# Refining a minibinder against RNA polymerase subunit sigma-70

The binder covered a largely helical surface of RNA polymerase subunit sigma-70 from Prevotellaceae, where aromatic and aliphatic side chains lay among polar and charged ones. The target sequence may represent only one domain of the protein.

Target: MMLNTLHKSEFEKLFDEKYKQLYYFAFDYLKEGDECRDIVSEVFAAIWNRRSKIDRKRIDSYLYSSVRNKCIDHLRQKNRIHRMVKEYPLLFCEIDDEDWQEKEQRIQLMQAEIKKMSSRTRYVLHEKYFNERSYKEIADLLGISVDGVSKILTRAFAQLRKICNAKNSEK

Starting minibinder: DDFFGDGDDDEEDFEKLYDFLKSKGLTDEEIDDIMLKMLMSYLMPNINLSPEEARALFIPVLFGVFYPQ

Backbone model:
Amino acid sequence: MMLNTLHKSEFEKLFDEKYKQLYYFAFDYLKEGDECRDIVSEVFAAIWNRRSKIDRKRIDSYLYSSVRNKCIDHLRQKNRIHRMVKEYPLLFCEIDDEDWQEKEQRIQLMQAEIKKMSSRTRYVLHEKYFNERSYKEIADLLGISVDGVSKILTRAFAQLRKICNAKNSEK
Amino acid sequence: DDFFGDGDDDEEDFEKLYDFLKSKGLTDEEIDDIMLKMLMSYLMPNINLSPEEARALFIPVLFGVFYPQ
């Protein structure tokens, strides 16, 4: 993990380039504009507070994970309220949208399936999407062919799609 | 749909899809982007995701696997 100070001009450029994407990413979780703005603003404030200790190679993944984690925490708080509403429906009649529960369940299904994959497959996913390595770089690191890396990724996505489609078919 | 039979886990069907897309001139990266977009549309069914948006959505999914709280 490489650490570099993020200077003010770099922070401002990062904000200008990423704010809108992070807002829409949060909006897909929360469906509430003011909440999304608050969460994205909190994430950027946290980045500024830690600017002397930033891993510049991973800053995009760090931004999205921070927003996701805050969105998930926000939904978890709503979920606790939602359980109370199910137990005491007359006291809490105007709370919540069922879409966030279904989305979280779908995320958990994908995560559970990824955890069942081989360590080699998980390594390829990590290096491809977190570290943005090319197929050739990953192949060199693993001591396998480029076609081998491609097959691993294709099979991983096919397995995830089959699990997601199987749950839809059960309805 | 025709590429994935109901309840069929045949690896041959996945190889046919991959070979078909390669025969149309797509790179491995482009094929992976298509498959990832289709997968992430499961999470966001009412949004037409770009490849960049699909990758961005997938990173937090992986983050929860590799760096759990």

All structures and outcomes were computed rather than measured, with changes in binding judged by the score a structure prediction model gave each interface. Each round made several replacements in the template, the best design so far. The binder had 69 residues, so higher numbers always denote target residues; lower-numbered target residues are identified as such.

## Round 1: V61A+F66Y

V61A+F66Y was far inferior to the starting template by the score. In the binder's third helix, V61 had made a backbone hydrogen bond to Q111, while F66 had rested against R122, H126 and F130. The variant could not be placed reliably, leaving the structural cause unknown.

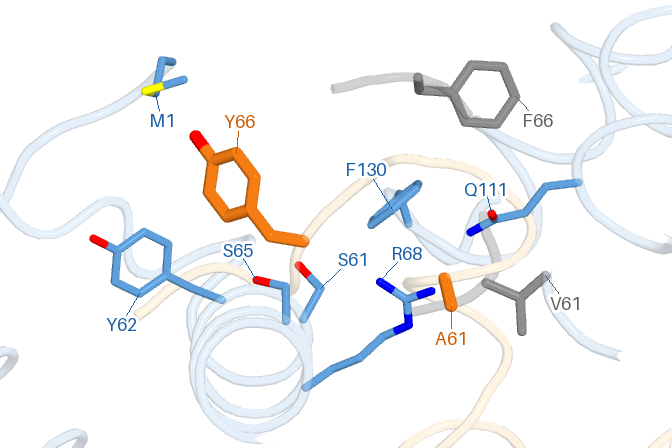
F66Y and V61A near target residues including Q111 and F130, with old side chains gray, new ones orange and target residues blue. Only one of the repeated predictions is pictured each time, with dashes for its possible hydrogen bonds; the text goes by what most predictions agree on, which may be fewer bonds.

## Round 2: E11V+L43Y+F58L

By the score, E11V+L43Y+F58L was far inferior. V11 gained contact with R155 and A158, and Y43 added a hydrogen bond to the K103 backbone. However, F58 had reached I114, L125, Y129, F157 and L160, whereas L58 reached only Y129. Underfilling this hydrophobic patch may have outweighed the gains.

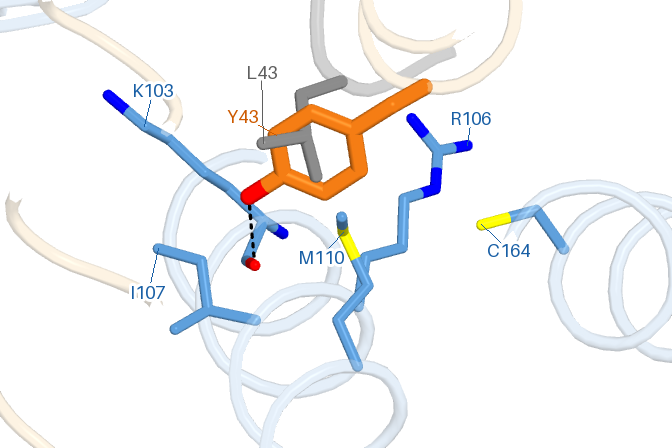
L43Y among target residues K103, R106, I107 and M110.

## Round 3: D10N+E29F+F66S

D10N+E29F+F66S also proved far inferior. D10 had only grazed K162, but the other replacements removed the charge that paired with K128 and the ring beside H126. Either loss might have mattered, although no dependable pose emerged to show it.

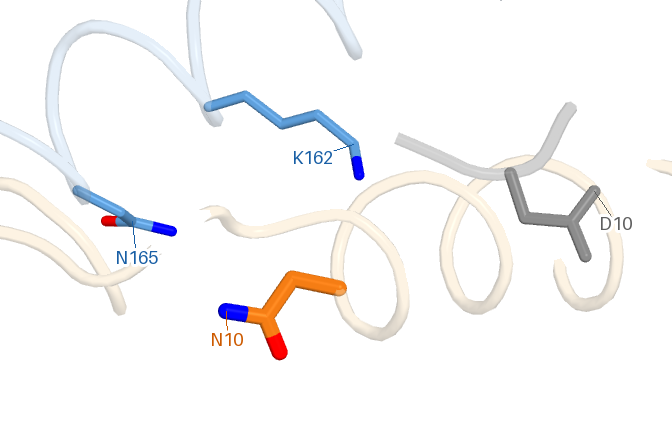
D10N near target residues K162 and N165.

## Round 4: D8V+L43A+F58L

The score rated D8V+L43A+F58L far inferior. Position 8 had little contact before or after. A43 kept a backbone hydrogen bond to R106 but lost the leucine's packing against R106, I107 and M110, and L58 retained only Y129 and F157. Shrinking two hydrophobic side chains probably loosened the interface.

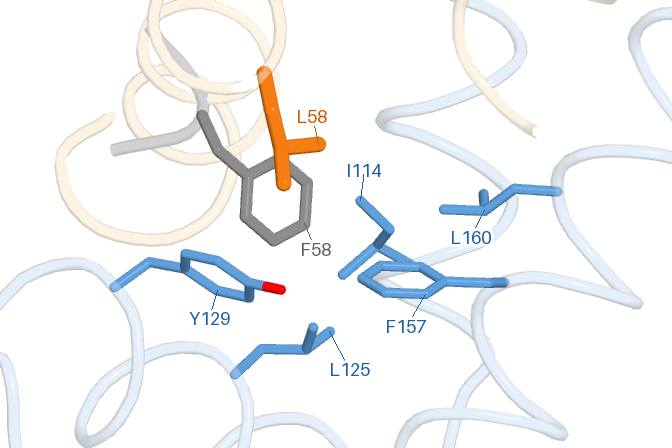
F58L among target residues I114, L125, Y129, F157 and L160.

## Round 5: D28L+F58D+V61Y

D28L+F58D+V61Y was inferior by a wide margin. D28 had lain against Y135 and V61 beside Q111, but the new contacts were too uncertain to read. Aspartate at 58 was a plausible liability, because burying a charge among hydrophobic side chains is costly.

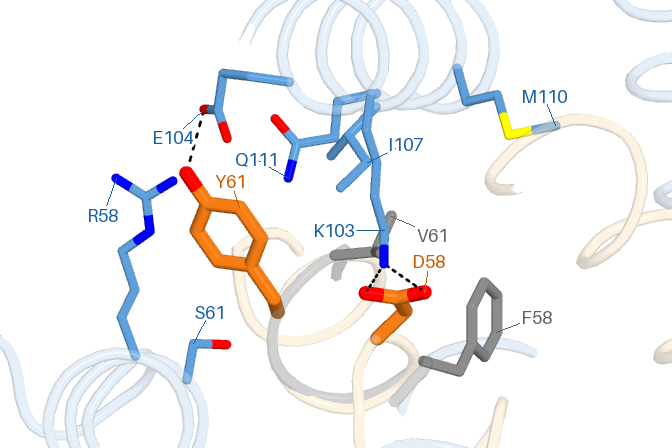
V61Y and F58D with target residues including I107, M110 and Q111.

## Round 6: L39I+L62K

L39I+L62K gave a far inferior score. L39 had touched M110, L160 and R161, and L62 had nestled against L125, Y129 and F130. With no reliable pose, both isoleucine's different branching and lysine's charge remained possible causes.

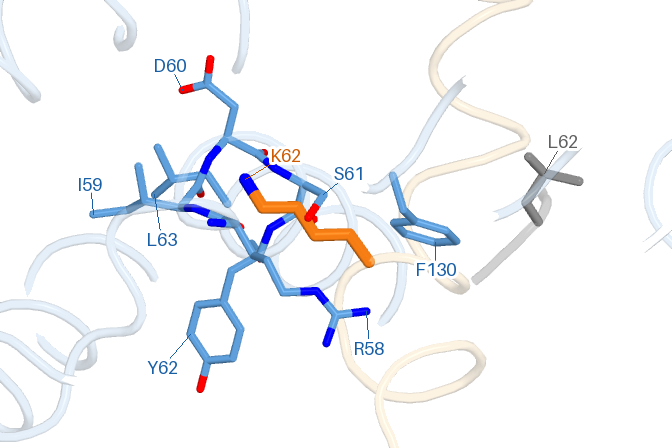
L62K with target residues including Y62, L63 and F130.

## Round 7: E11N+F66L

E11N+F66L was inferior by the score, and the starting design remained the template. N11 picked up contact with A158, but L66 kept only H126, losing R122 and F130. Leucine apparently could not span the surface that the ring had covered.

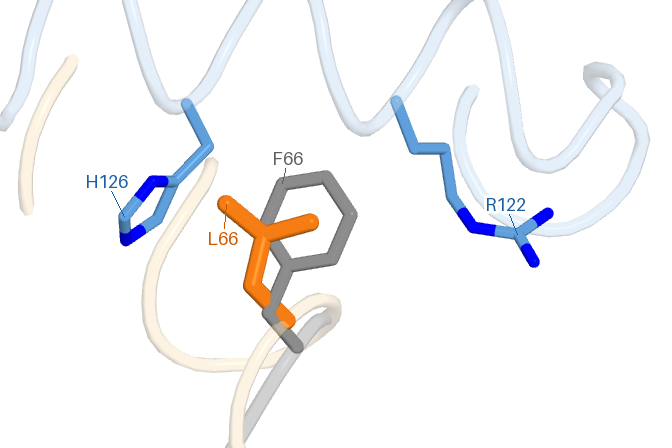
F66L beside target residues R122 and H126.

## Round 8: Y42L+I47M

Y42L+I47M was superior by the score and became the template. In the second helix, L42 kept the backbone hydrogen bond to R106 while its packing moved from R106, M110, C164 and N168 to R161 and N165. In the following loop, M47 reached L91, where isoleucine had had no steady partner. V61 also gained I107 and M110. Any of these changes could have offset the loss of the salt bridge between E29 and K128.

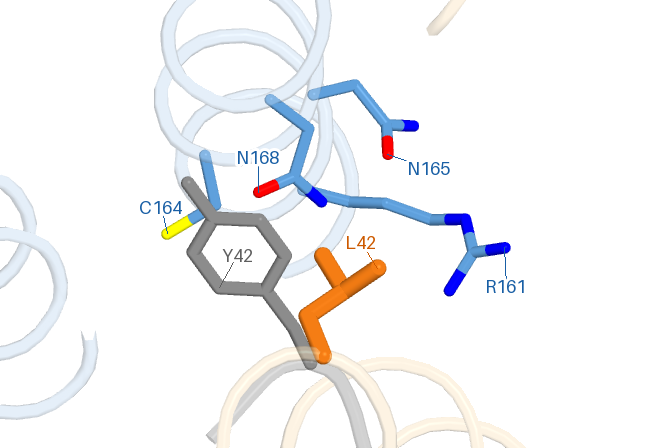
Y42L near target residues R161, C164, N165 and N168.

## Round 9: E11W+L36R+V65N

Against the new template, E11W+L36R+V65N was far inferior. E11 had hydrogen-bonded to Q159, L36 had lain against Y129 and F157, and V65 against Q111 and I114. The variant's placement was uncertain, but polar side chains at two hydrophobic contacts may have been harmful.

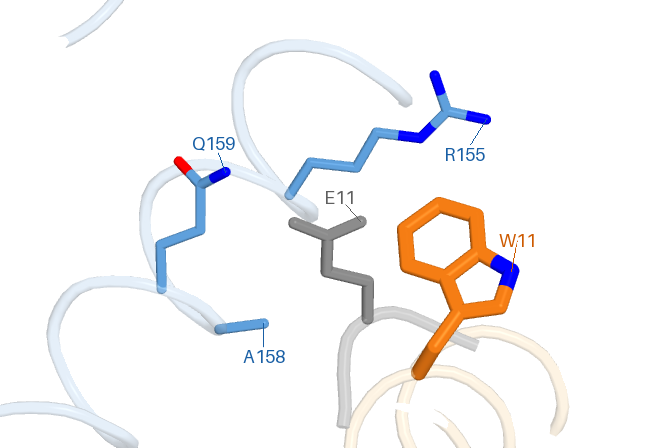
E11W near target residues R155, A158 and Q159.

## Round 10: E29W+L62Y

E29W+L62Y was far inferior by the score. E29 now only brushed K128, whereas L62 still sat against L125, Y129 and F130. No trustworthy pose resulted. Together with round 6, this suggested that position 62 suited a compact nonpolar side chain, though neither round isolated it.

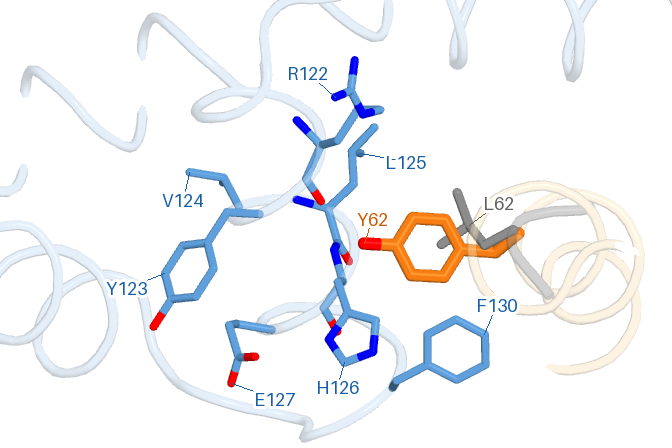
L62Y with target residues including L125, H126 and F130.

## Round 11: F14Y+F58I+Y67F

F14Y+F58I+Y67F came out inferior. In a shifted pose, Y14 in the first helix gained a hydrogen bond to R161. I58, however, contacted only Y129, and F67, lacking the hydroxyl, lost the hydrogen bond to H126. These losses probably outweighed the new bond.

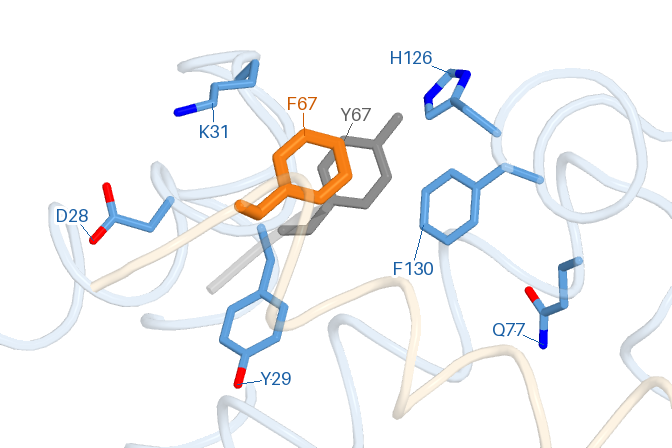
Y67F near target residues Q77, H126 and F130.

## Round 12: Y18L+L42F+F66W

The score for Y18L+L42F+F66W was far inferior. The binder shifted: position 18 traded S150 for T154, and position 42 traded R161 and N165 for C164. W66 kept R122 and H126, but both it and L62 lost F130. The larger rings may have disturbed the fit.

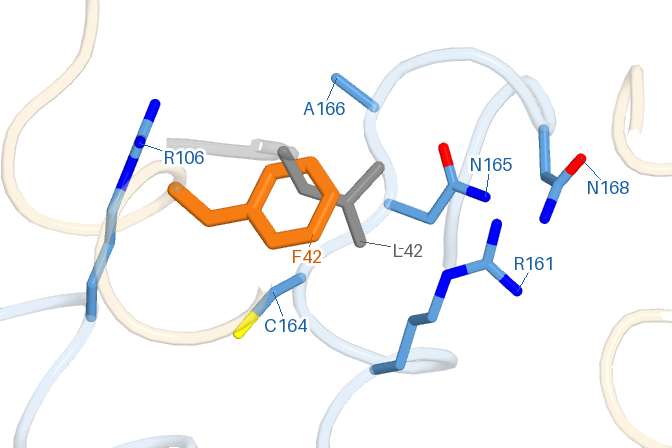
L42F among target residues R106, R161, C164 and N165.

## Round 13: E15D+Y18F+D28N

E15D+Y18F+D28N proved superior by the score, and all three replacements were carried forward. D15 preserved the salt bridge to R155, while F18 extended its packing from S150 to D147 and K151. N28 formed hydrogen bonds to D147 and S150. A neutral amide can donate a bond to D147, which aspartate would tend to repel, so it plausibly shared the credit with the broader ring contact.

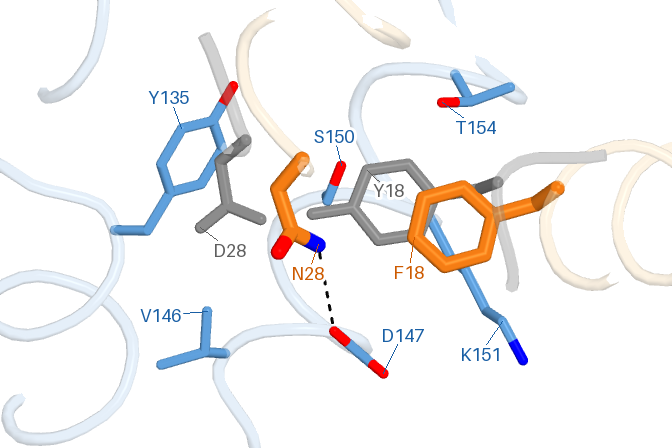
D28N and Y18F near target residues Y135, D147, S150 and K151.

## Round 14: D32N+M47V+F63K

By the score, D32N+M47V+F63K was superior, making it the template. The pose shifted, and N32 kept the hydrogen bonds to Y135, S150 and T154 while adding one to the S150 backbone, probably through its amide donor. V47 lost L91, suggesting that this contact was dispensable. K63 lay against F130 as phenylalanine had, presumably using its aliphatic stem.

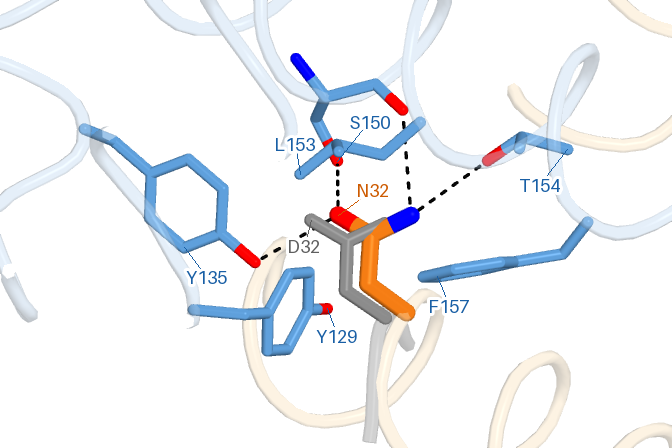
D32N among target residues Y135, S150, L153 and T154.

## Round 15: F14A+D15E+L42E

F14A+D15E+L42E was comparable to the template by the score and was not adopted. As the pose shifted, A14 gave up most of its contact with A158, and E15 kept the R155 salt bridge but lost K151. E42 formed a salt bridge with R161. Gains and losses may have cancelled, or each may have been small.

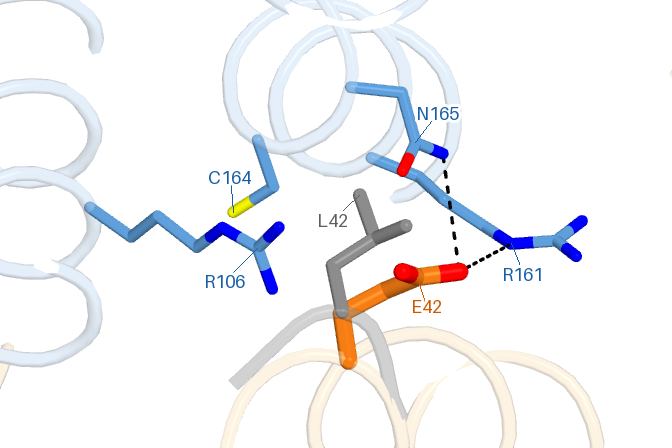
L42E near target residues R106, R161, C164 and N165.

## Round 16: D8Y+K63I+F66S

D8Y+K63I+F66S yielded an inferior score. In another shifted pose, Y8 found no steady partner, I63 left F130, and S66 lost the ring's contacts with R122 and H126. Y67 also lost F130, so reduced packing near the binder's C-terminus was a likely cause.

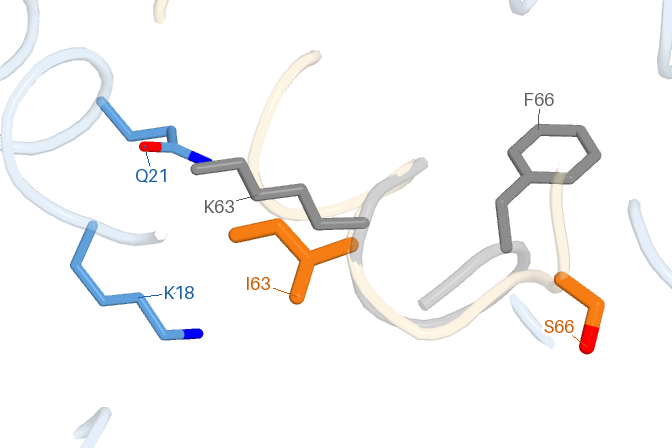
K63I and F66S with target residues K18 and Q21.

## Round 17: N28S+L57M+V61M

N28S+L57M+V61M was inferior to the template. S28 kept the hydrogen bond to D147 but no longer lay against S150, M57 only skimmed C93, and M61 exchanged packing on I107 for Q111. These modest losses may have added up despite a new salt bridge between D10 and K162.

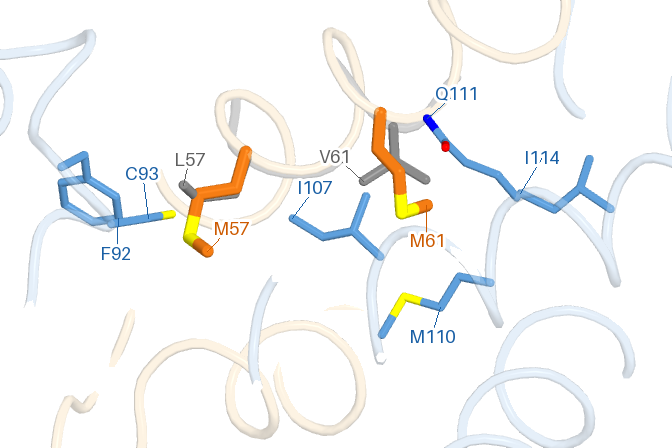
V61M and L57M near target residues C93, I107, M110 and Q111.

## The resulting design

The best design came from round 14 and was far superior to the start by the score, with a confidently predicted interface. It carried E15D+Y18F+D28N+D32N+Y42L+I47V+F63K.

Final sequence: DDFFGDGDDDEEDFDKLFDFLKSKGLTNEEINDIMLKMLMSLLMPNVNLSPEEARALFIPVLKGVFYPQ

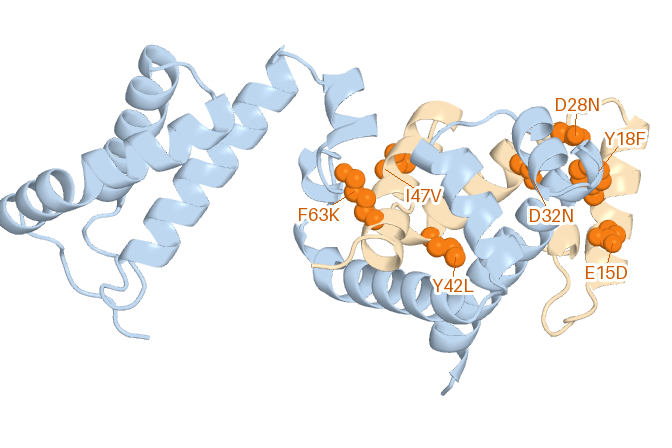
The final complex, with the target pale blue, the binder pale orange and side chains differing from the start as orange spheres.

## What this target wants from a binder

The predictions favored a closely fitted hydrophobic center: binder F58 against L125, Y129, F157 and L160, supported by leucines at 36, 39, 43 and 62 and valines at 61 and 65. Beside it, they favored F66 against R122 and H126, and Y67 hydrogen-bonded to H126.

Around the target's D147 and S150, the preferred combination was phenylalanine at 18 with asparagine rather than aspartate at 28 and 32. Binder D15, D19 and K22 supplied complementary charges to R155, K151 and D147, respectively. Positions 42, 47 and 63 appeared more tolerant of change.

Because replacements always came in groups, these preferences remained inferences. Still, every variant that altered L43, F58, V61, L62 or F66 was inferior by the score. The predictions argued against shrinking or enlarging those side chains, and against putting charge into the hydrophobic center.